Researcher: A histidine on a helix marks this site on the target, a putative signal transduction protein with CBS domains from Catenulispora.

The target sequence is: MVTVRDVMTEAPKSVLESDNLVHVARVMRDEDVGCVPVVDDTGRLVGMLTDRDLVVEAMAASDDPTLRQAGELMRGDIHSVDADAPVTHVVETMGRQRVRRLPVVAAGKLVGVVGVADLAKNLPTAAVGELMALISKSGHKDKLP

The starting antibody Fv is: VH: QVQLQESGPGLVKPSETLSLTCTVSGFSVSSYYWHWVRQAPGKGLEWLGVIDHNGKSNYNTPFTSRLTISVDTSKNQFSLKLSSVTAADTAVYYCAREFIGYLDHWGQGTLVTVSS VL: EIVLTQSPDFQSVTPKEKVTITCRASQSVDNYLHWYQQKPDQSPKLLIKHASTLVSGIPSRFSGSGSGTDFTLTINSLEAEDAATYYCQQYYSVLWTFGQGTKLEIK

This is the structural model for those sequences.
């Protein structure tokens, strides 16, 4: 049985809770991503931030991005999958949470990221098709990285 | 309509190889994961293993040295071989389709008796 | 290996009674647990997926609850056709396991 570790993208770029929002935006720009994981100083996954969060929650509030930190803005109600779990846990979680990417953890530490493209390479097409149907309901675009 | 049908000899001698085939209709074997589960008379269900269309398989720990699951996409079939059988391998053998962690379609089962 | 222990092993029940069957996992399996029904001389049939989601076509008298290590299957008004053996199954691990089964018979 294929595990999440077998299909994930390793070594994802992340930010520290203490990084200011300018640094967060630079990581998003330099990595060409709309979403970054937030980790503590031991590498544990503690939150997520999106480019929408920066615009809506920080810029719209007239926050100074050089002073505001990722940990103050991040979403703490994150969903992740364990690296050693069956890959089908990713399908269940993506469908239930209506997201197209998930952080991957091992013992709480961020070790990877898995997306629909990773699944399409390794899952039967019926499972990928059902997942796409589930996450396409109710306008999932706000949750895409 | 998805249908799964087990076929193979109902009687196998001790020390020989038990061989079964599951014929799938209504869906391509390439579209799902496929399992074998068995049930000794009067006993519970025992998971044997799983295979994908690329031939990648995973077996329950007690069977890793004796069990081979294979797939033939041209015939839309998958198969089980269990070597060195004993009376303890007497059971009804089911093939089943997995959808996201659960078995949503089962064959009718075929009894295989291991006896001299 | 994740061991699933069901209780009771056997129960003789009267029609229209409420019946409760439990499944206890040796470690947390989150919600990655399913329930199957196997009537005499038939193949197993999926009843409940992911602990509590009733499968389409299954009568509403069946329900499931629980998460983590402790799970319950409930039949709220037993009918004669519910005489069967019931199994829980986890896919939290790559190595799937079933519970030992709970057999229900009608008095």
């Amino acid at each position: 049985m294929v595990t999440v570790r077998d299909v994930m993208t390793e070594a994802p770029k992340s930010v520290l809770e203490s990084d200011n929002l300018v640094h967060v935006a630079r990581v998003m720009r330099d990595e060409d991503v709309g979403c970054v994981p937030v980790v503590d100083d031991t590498g544990r996954l503690v939150g997520m931030l999106t480019d929408r969060d920066l615009v809506v929650e920080a810029m719209a509030a007239s926050d100074d991005p050089t002073l505001r930190q990722a940990g103050e803005l991040m979403r703490g109600d994150i969903h992740s999958v364990d690296a050693d779990a069956p890959v089908t846990h990713v399908v269940e979680t993506m469908g239930r949470q209506r997201v197209r990417r998930l952080p991957v953890v091992a013992a709480g530490k961020l070790v990877g990221v898995v997306g629909v493209a990773d699944l399409a390479k390794n899952l039967p097409t019926a499972a990928v098709g059902e997942l796409m149907a589930l996450i396409s309901k109710s306008g999932h675009k706000d949750k895409l990285p | 309509q998805v249908q799964l049908q087990e076929s193979g000899p109902g009687l196998v001698k001790p020390s020989e190889t038990l061989s079964l085939t599951c014929t799938v209709s209504g869906f391509s074997v390439s579209s799902y994961y496929w399992h074998w589960v068995r049930q000794a008379p009067g006993k519970g269900l025992e998971w044997l293993g799983v295979i994908d269309h690329n031939g990648k398989s995973n077996y329950n720990t007690p069977f890793t040295s004796r069990l081979t699951i294979s797939v033939d996409t041209s015939k839309n079939q998958f198969s089980l071989k269990l070597s060195s059988v004993t009376a303890a391998d007497t059971a009804v053998y089911y093939c089943a389709r997995e959808f996201i962690g659960y078995l949503d379609h089962w064959g009718q089962g075929t009894l295989v008796t291991v006896s001299s | 290996e994740i061991v699933l222990t069901q209780s009771p092993d056997f129960q003789s029940v009267t029609p229209k009674e409420k019946v409760t069957i439990t499944c206890r996992a040796s470690q947390s399996v989150d919600n990655y647990l399913h329930w199957y029904q196997q009537k005499p001389d038939q193949s197993p049939k999926l009843l409940i997926k992911h602990a509590s989601t009733l499968v389409s076509g299954i009568p509403s008298r069946f329900s499931g609850s629980g998460s983590g290590t402790d799970f319950t299957l409930t039949i709220n008004s037993l009918e004669a056709e519910d005489a069967a053996t019931y199994y829980c199954q986890q896919y939290y691990s790559v190595l799937w396991t079933f519970g030992q089964g709970t057999k229900l018979e009608i008095k």

Modeller: All structures and outcomes here come from computation, not from measurements of binding. H: and L: mark the antibody's heavy and light chains, each numbered sequentially, while target residues, such as that histidine, His89, have no prefix.

Researcher: Assume we change L:tyrosine 32 to histidine and L:valine 94 to leucine. Is binding predicted to drop?

Modeller: Yes, it's predicted to drop sharply. L:Tyr32 in CDR-L1 rests against His89 and Glu92, and L:Val94 in CDR-L3 against Met1 and Pro86. The variant has no reliable placement, and neither change can be blamed alone.

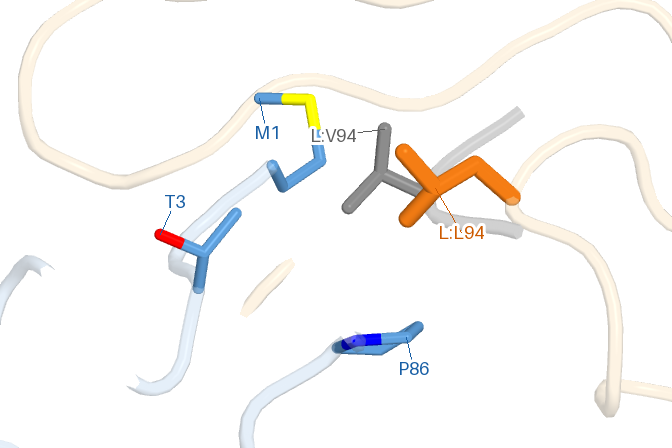
L:valine 94 to leucine near Met1, Thr3 and Pro86, with the old side chain gray, the new one orange and target residues blue. Here and below, any dashes link polar atoms that lie close in one sampled model; the description keeps to bonds found in a majority of the models.

Researcher: What's the likely effect of H:tyrosine 32 to phenylalanine with L:serine 93 to methionine?

Modeller: Likely a loss in binding. H:Tyr32 in CDR-H1 lies against Ala126, while L:Ser93 grazes Pro86. The missing hydroxyl or the longer methionine could be responsible, but the variant's position is too uncertain to tell.

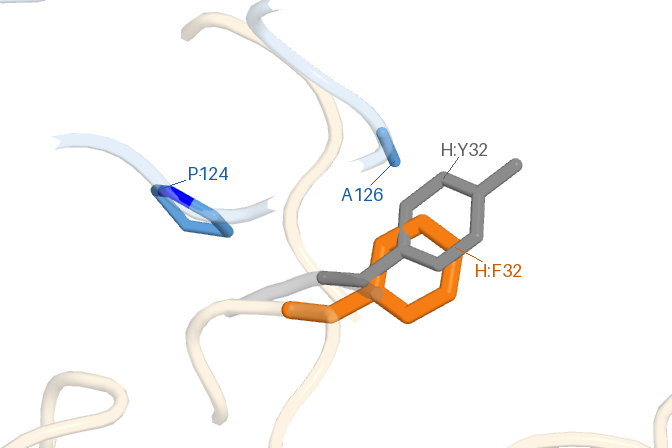
H:tyrosine 32 to phenylalanine near Pro124 and Ala126.

Researcher: Would H:serine 31 to arginine be preferred over the starting design?

Modeller: No, the start is predicted to bind far better. H:Ser31 makes a backbone-to-backbone hydrogen bond with Ala126. No convincing arrangement emerges with arginine, perhaps because so close an approach leaves little room for it.

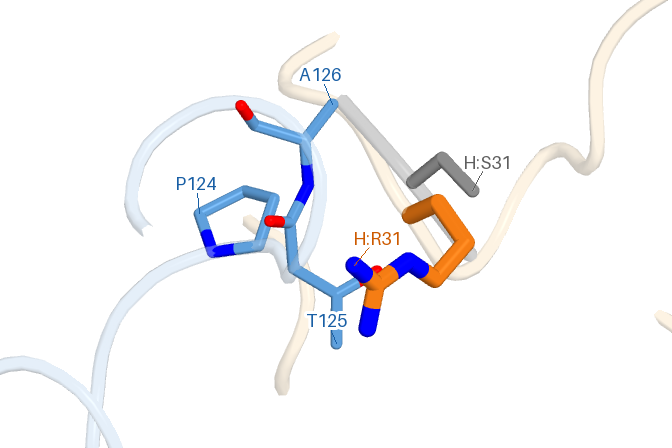
H:serine 31 to arginine, laid onto the earlier pose beside Pro124, Thr125 and Ala126.

Researcher: Suppose we combine H:phenylalanine 99 to leucine, L:tyrosine 32 to histidine and L:tryptophan 96 to phenylalanine. Does predicted binding drop?

Modeller: No, it's predicted to rise, making this the best design so far. H:Leu99 in CDR-H3 keeps the packing against Ala126 and Glu130, and L:His32 keeps that against His89 and Glu92. Neither ring at L:96 steadily touches the target. Elsewhere, L:His50 loses Glu92 and L:Val94 loses Met1, so the contacts don't explain the gain, and no single change earns the credit. Since L:His32 is tolerated here, L:Leu94 becomes the likelier culprit in the first variant.

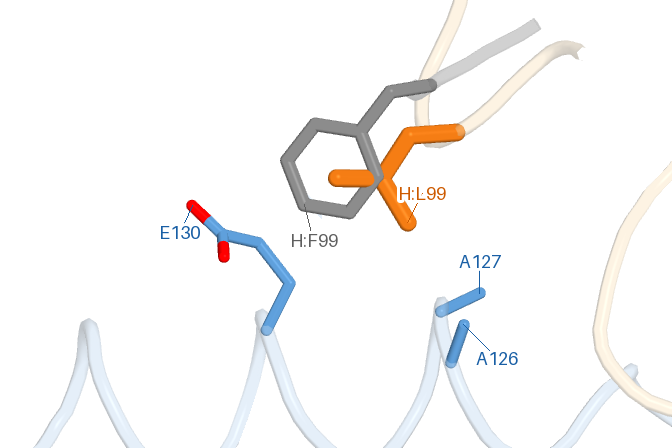
H:phenylalanine 99 to leucine near Ala126, Ala127 and Glu130.

Researcher: On that background, what's the likely effect of H:glycine 101 to leucine?

Modeller: Likely a large loss in binding. H:Gly101 in CDR-H3 just brushes Thr88, and the leucine variant cannot be placed with confidence. A side chain may crowd that helix or distort the loop.

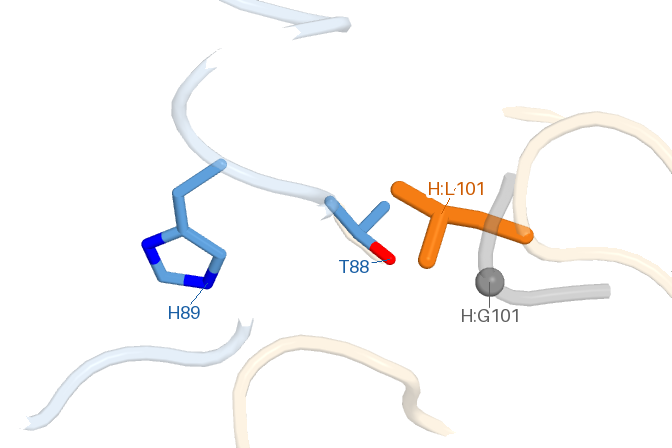
H:glycine 101 to leucine, laid onto the earlier pose beside Thr88 and His89.

Researcher: Would H:tyrosine 32 to phenylalanine with L:tyrosine 91 to arginine be preferred?

Modeller: No, the best design so far is predicted to bind far better. Its H:Tyr32 meets Ala126 and its L:Tyr91 meets Thr88, whereas the variant has no dependable pose. Replacing a packing ring with a charge may be costly, though the two changes aren't separated.

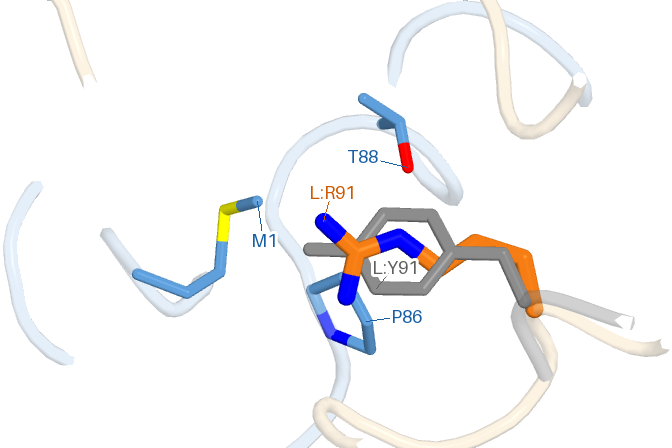
L:tyrosine 91 to arginine near Met1, Pro86 and Thr88.

Researcher: Assume we change L:tyrosine 92 to asparagine. Is binding expected to fall?

Modeller: No, it's expected to rise, and the change is kept. Asparagine still lies against His89, although the backbone hydrogen bond to it goes. Meanwhile L:His50 regains Glu92 and L:Val94 regains Met1. A smaller residue in CDR-L3 may let the light chain settle more comfortably.

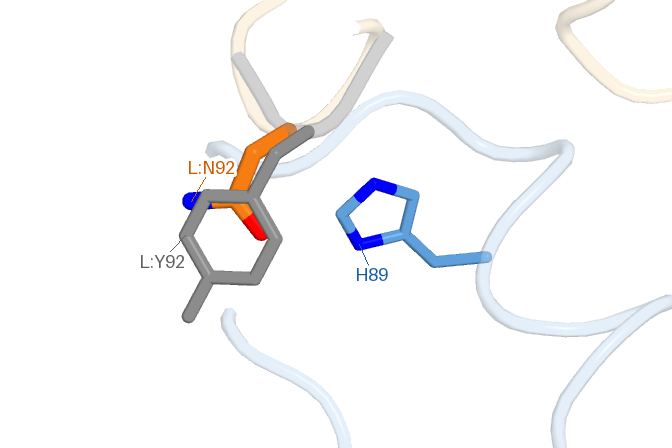
L:tyrosine 92 to asparagine beside His89.

Researcher: What's the likely effect of H:tryptophan 34 to leucine with L:asparagine 92 to glutamate?

Modeller: Likely a gain in binding, so both carry forward. Neither residue at H:34 in CDR-H1 has a lasting target contact, and L:Glu92 only skims Pro86 and His89, where asparagine packed against His89. These contacts don't account for the gain, which could come from either change.

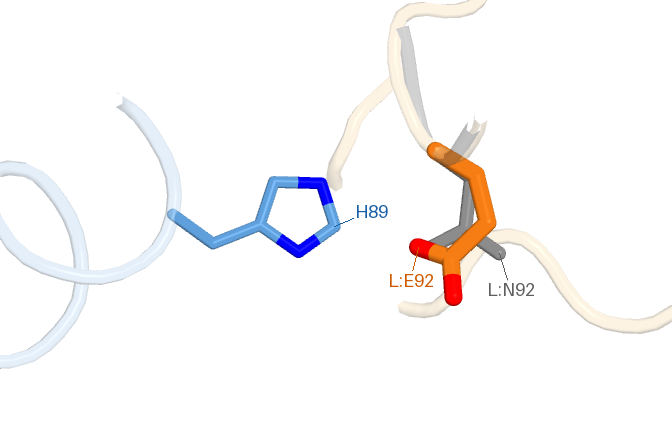
L:asparagine 92 to glutamate beside His89.

Researcher: Would L:histidine 50 to leucine be preferred over that design?

Modeller: No, predicted binding is better with histidine. Both residues at this CDR-L2 position lean on the target's Glu92. With leucine, H:Tyr33 and H:Asp52 gain hydrogen bonds to the Met1 backbone and L:Asp30 forms a salt bridge with Arg96, but L:Tyr91 stops packing against Thr88 and His89. That packing may be worth more than the new polar contacts, which must compete with water.

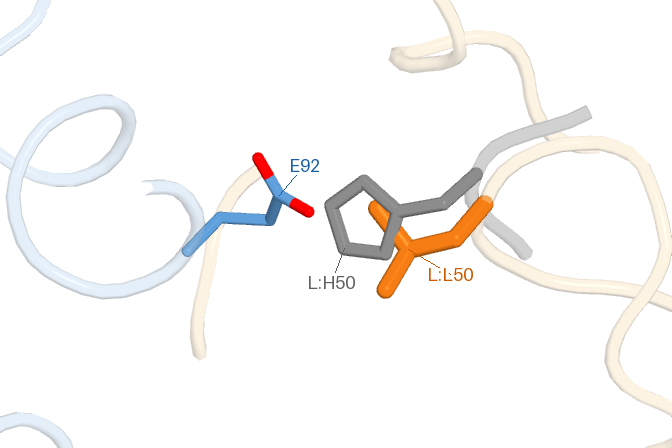
L:histidine 50 to leucine beside the target's Glu92.

Researcher: Suppose we introduce H:serine 31 to tyrosine and L:serine 93 to leucine. Is binding predicted to drop?

Modeller: Yes, it's predicted to drop steeply, leaving no trustworthy pose. H:Ser31 now hydrogen-bonds to Thr125 as well as the Ala126 backbone, and L:Ser93 lightly touches Pro86. Crowding at H:31 would fit the arginine result, but both variants that enlarge L:Ser93 also lose ground.

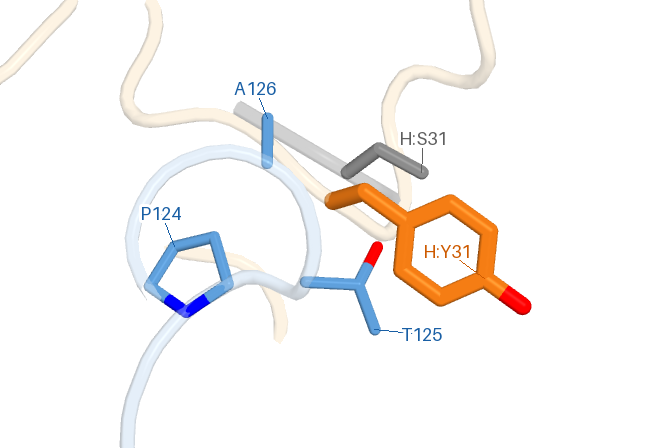
H:serine 31 to tyrosine, laid onto the earlier pose beside Pro124, Thr125 and Ala126.

Researcher: What's the likely effect of L:tyrosine 91 to serine?

Modeller: Likely weaker binding. The backbone hydrogen bond to His89 survives, but the ring's packing against Thr88 and His89 disappears. L:His32 picks up contact with the target's Glu92, apparently too little to replace that broad aromatic surface.

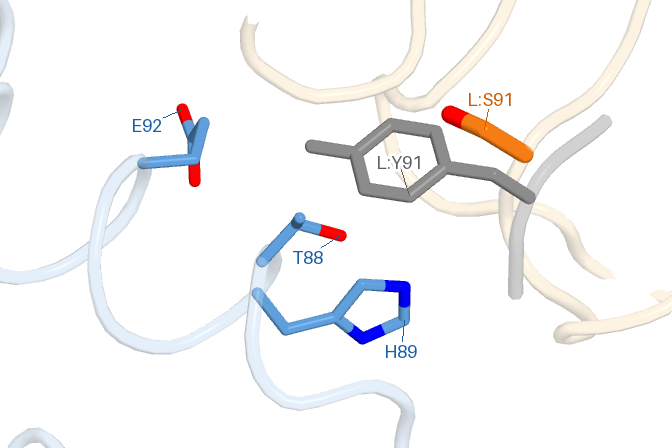
L:tyrosine 91 to serine near the target's Thr88, His89 and Glu92.

Researcher: Would H:serine 30 to threonine be preferred?

Modeller: No, predicted binding is about the same, so serine stays. It grazes Pro124, and threonine grazes Pro124 and Thr125. An extra methyl group seems to matter little at this edge of CDR-H1.

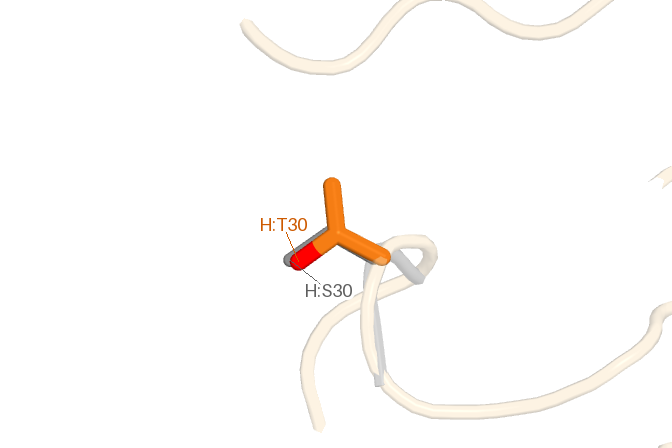
H:serine 30 to threonine, with no target residue close enough to draw.

Researcher: Assume we pair H:glycine 101 to tyrosine with L:tyrosine 91 to tryptophan. Does predicted binding fall?

Modeller: Yes, it's predicted to fall a long way, with no clear placement on the target. H:Gly101 brushes Thr88, and L:Tyr91 covers Thr88 and His89, so both changes add bulk at the same spot. Crowding is plausible, as with leucine at H:101, but tryptophan's own effect is unknown.

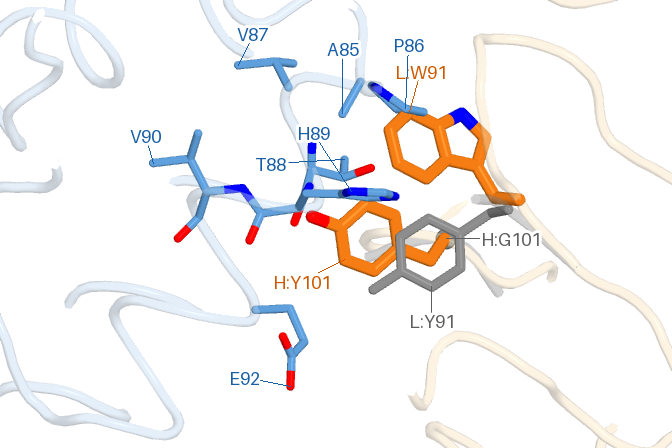
L:tyrosine 91 to tryptophan and H:glycine 101 to tyrosine, laid onto the earlier pose near the target's Pro86, Thr88, His89 and Glu92.

Researcher: What's the likely effect of L:asparagine 31 to histidine?

Modeller: Likely a loss in binding. L:Asn31 in CDR-L1 hydrogen-bonds to the target's Glu92. Histidine makes no steady contact, and H:Tyr33 also loses its packing against Thr88. The ring probably cannot meet the carboxylate as the amide does.

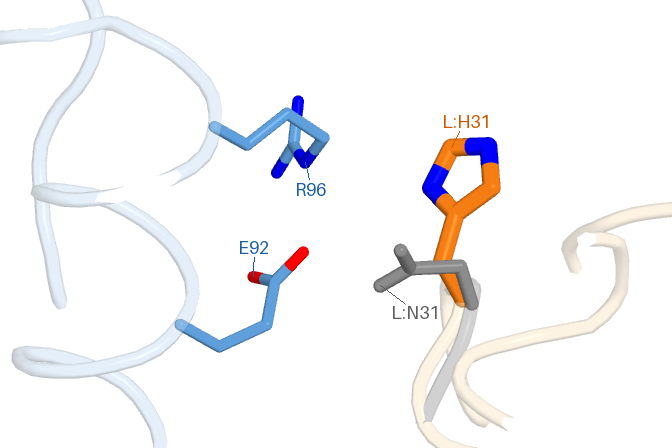
L:asparagine 31 to histidine near the target's Glu92 and Arg96.

Researcher: Which design is best overall?

Modeller: The one carrying H:Leu34, H:Leu99, L:His32, L:Glu92 and L:Phe96. It is predicted to bind far better than the start, with moderate confidence in its interface.

Its sequence is: VH: QVQLQESGPGLVKPSETLSLTCTVSGFSVSSYYLHWVRQAPGKGLEWLGVIDHNGKSNYNTPFTSRLTISVDTSKNQFSLKLSSVTAADTAVYYCARELIGYLDHWGQGTLVTVSS VL: EIVLTQSPDFQSVTPKEKVTITCRASQSVDNHLHWYQQKPDQSPKLLIKHASTLVSGIPSRFSGSGSGTDFTLTINSLEAEDAATYYCQQYESVLFTFGQGTKLEIK

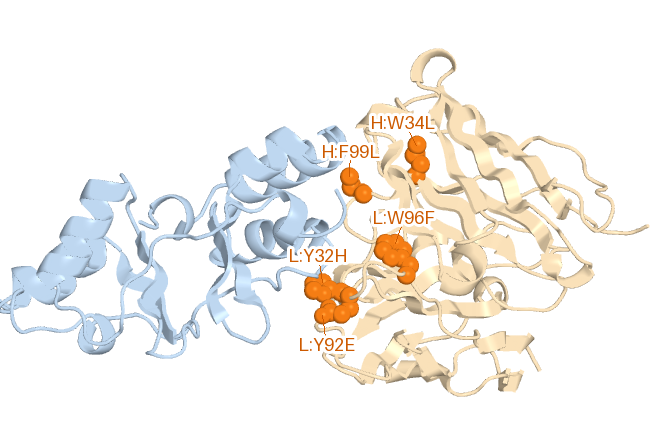
The final complex, with the target pale blue, the binder pale orange and side chains that differ from the start as orange spheres.

Researcher: What does this target want from a binder?

Modeller: Along the His89 helix, the predictions favor ring packing and well-placed polar groups: L:Tyr91 against Thr88 and His89, L:His32 hydrogen-bonding to His89, and L:Asn31 and L:His50 meeting the target's Glu92. At Thr125 and Ala126, they favor a small hydrogen-bonding residue, H:Ser31. Nearby, H:Tyr32 and H:Leu99 cover Ala126, and aliphatic H:Ile100 spans Val91, Glu92 and Glu130. H:Tyr33 and H:His53 flank Pro124, and H:Lys56 forms a salt bridge with Asp6, though these three and H:Ile100 are never varied.

At L:92, asparagine is favored over tyrosine, while glutamate is supported only together with H:Leu34. The predictions argue against bulk at H:31 or H:101, removing the ring at L:91, histidine at L:31, and leucine at L:50, even when new polar contacts appear elsewhere.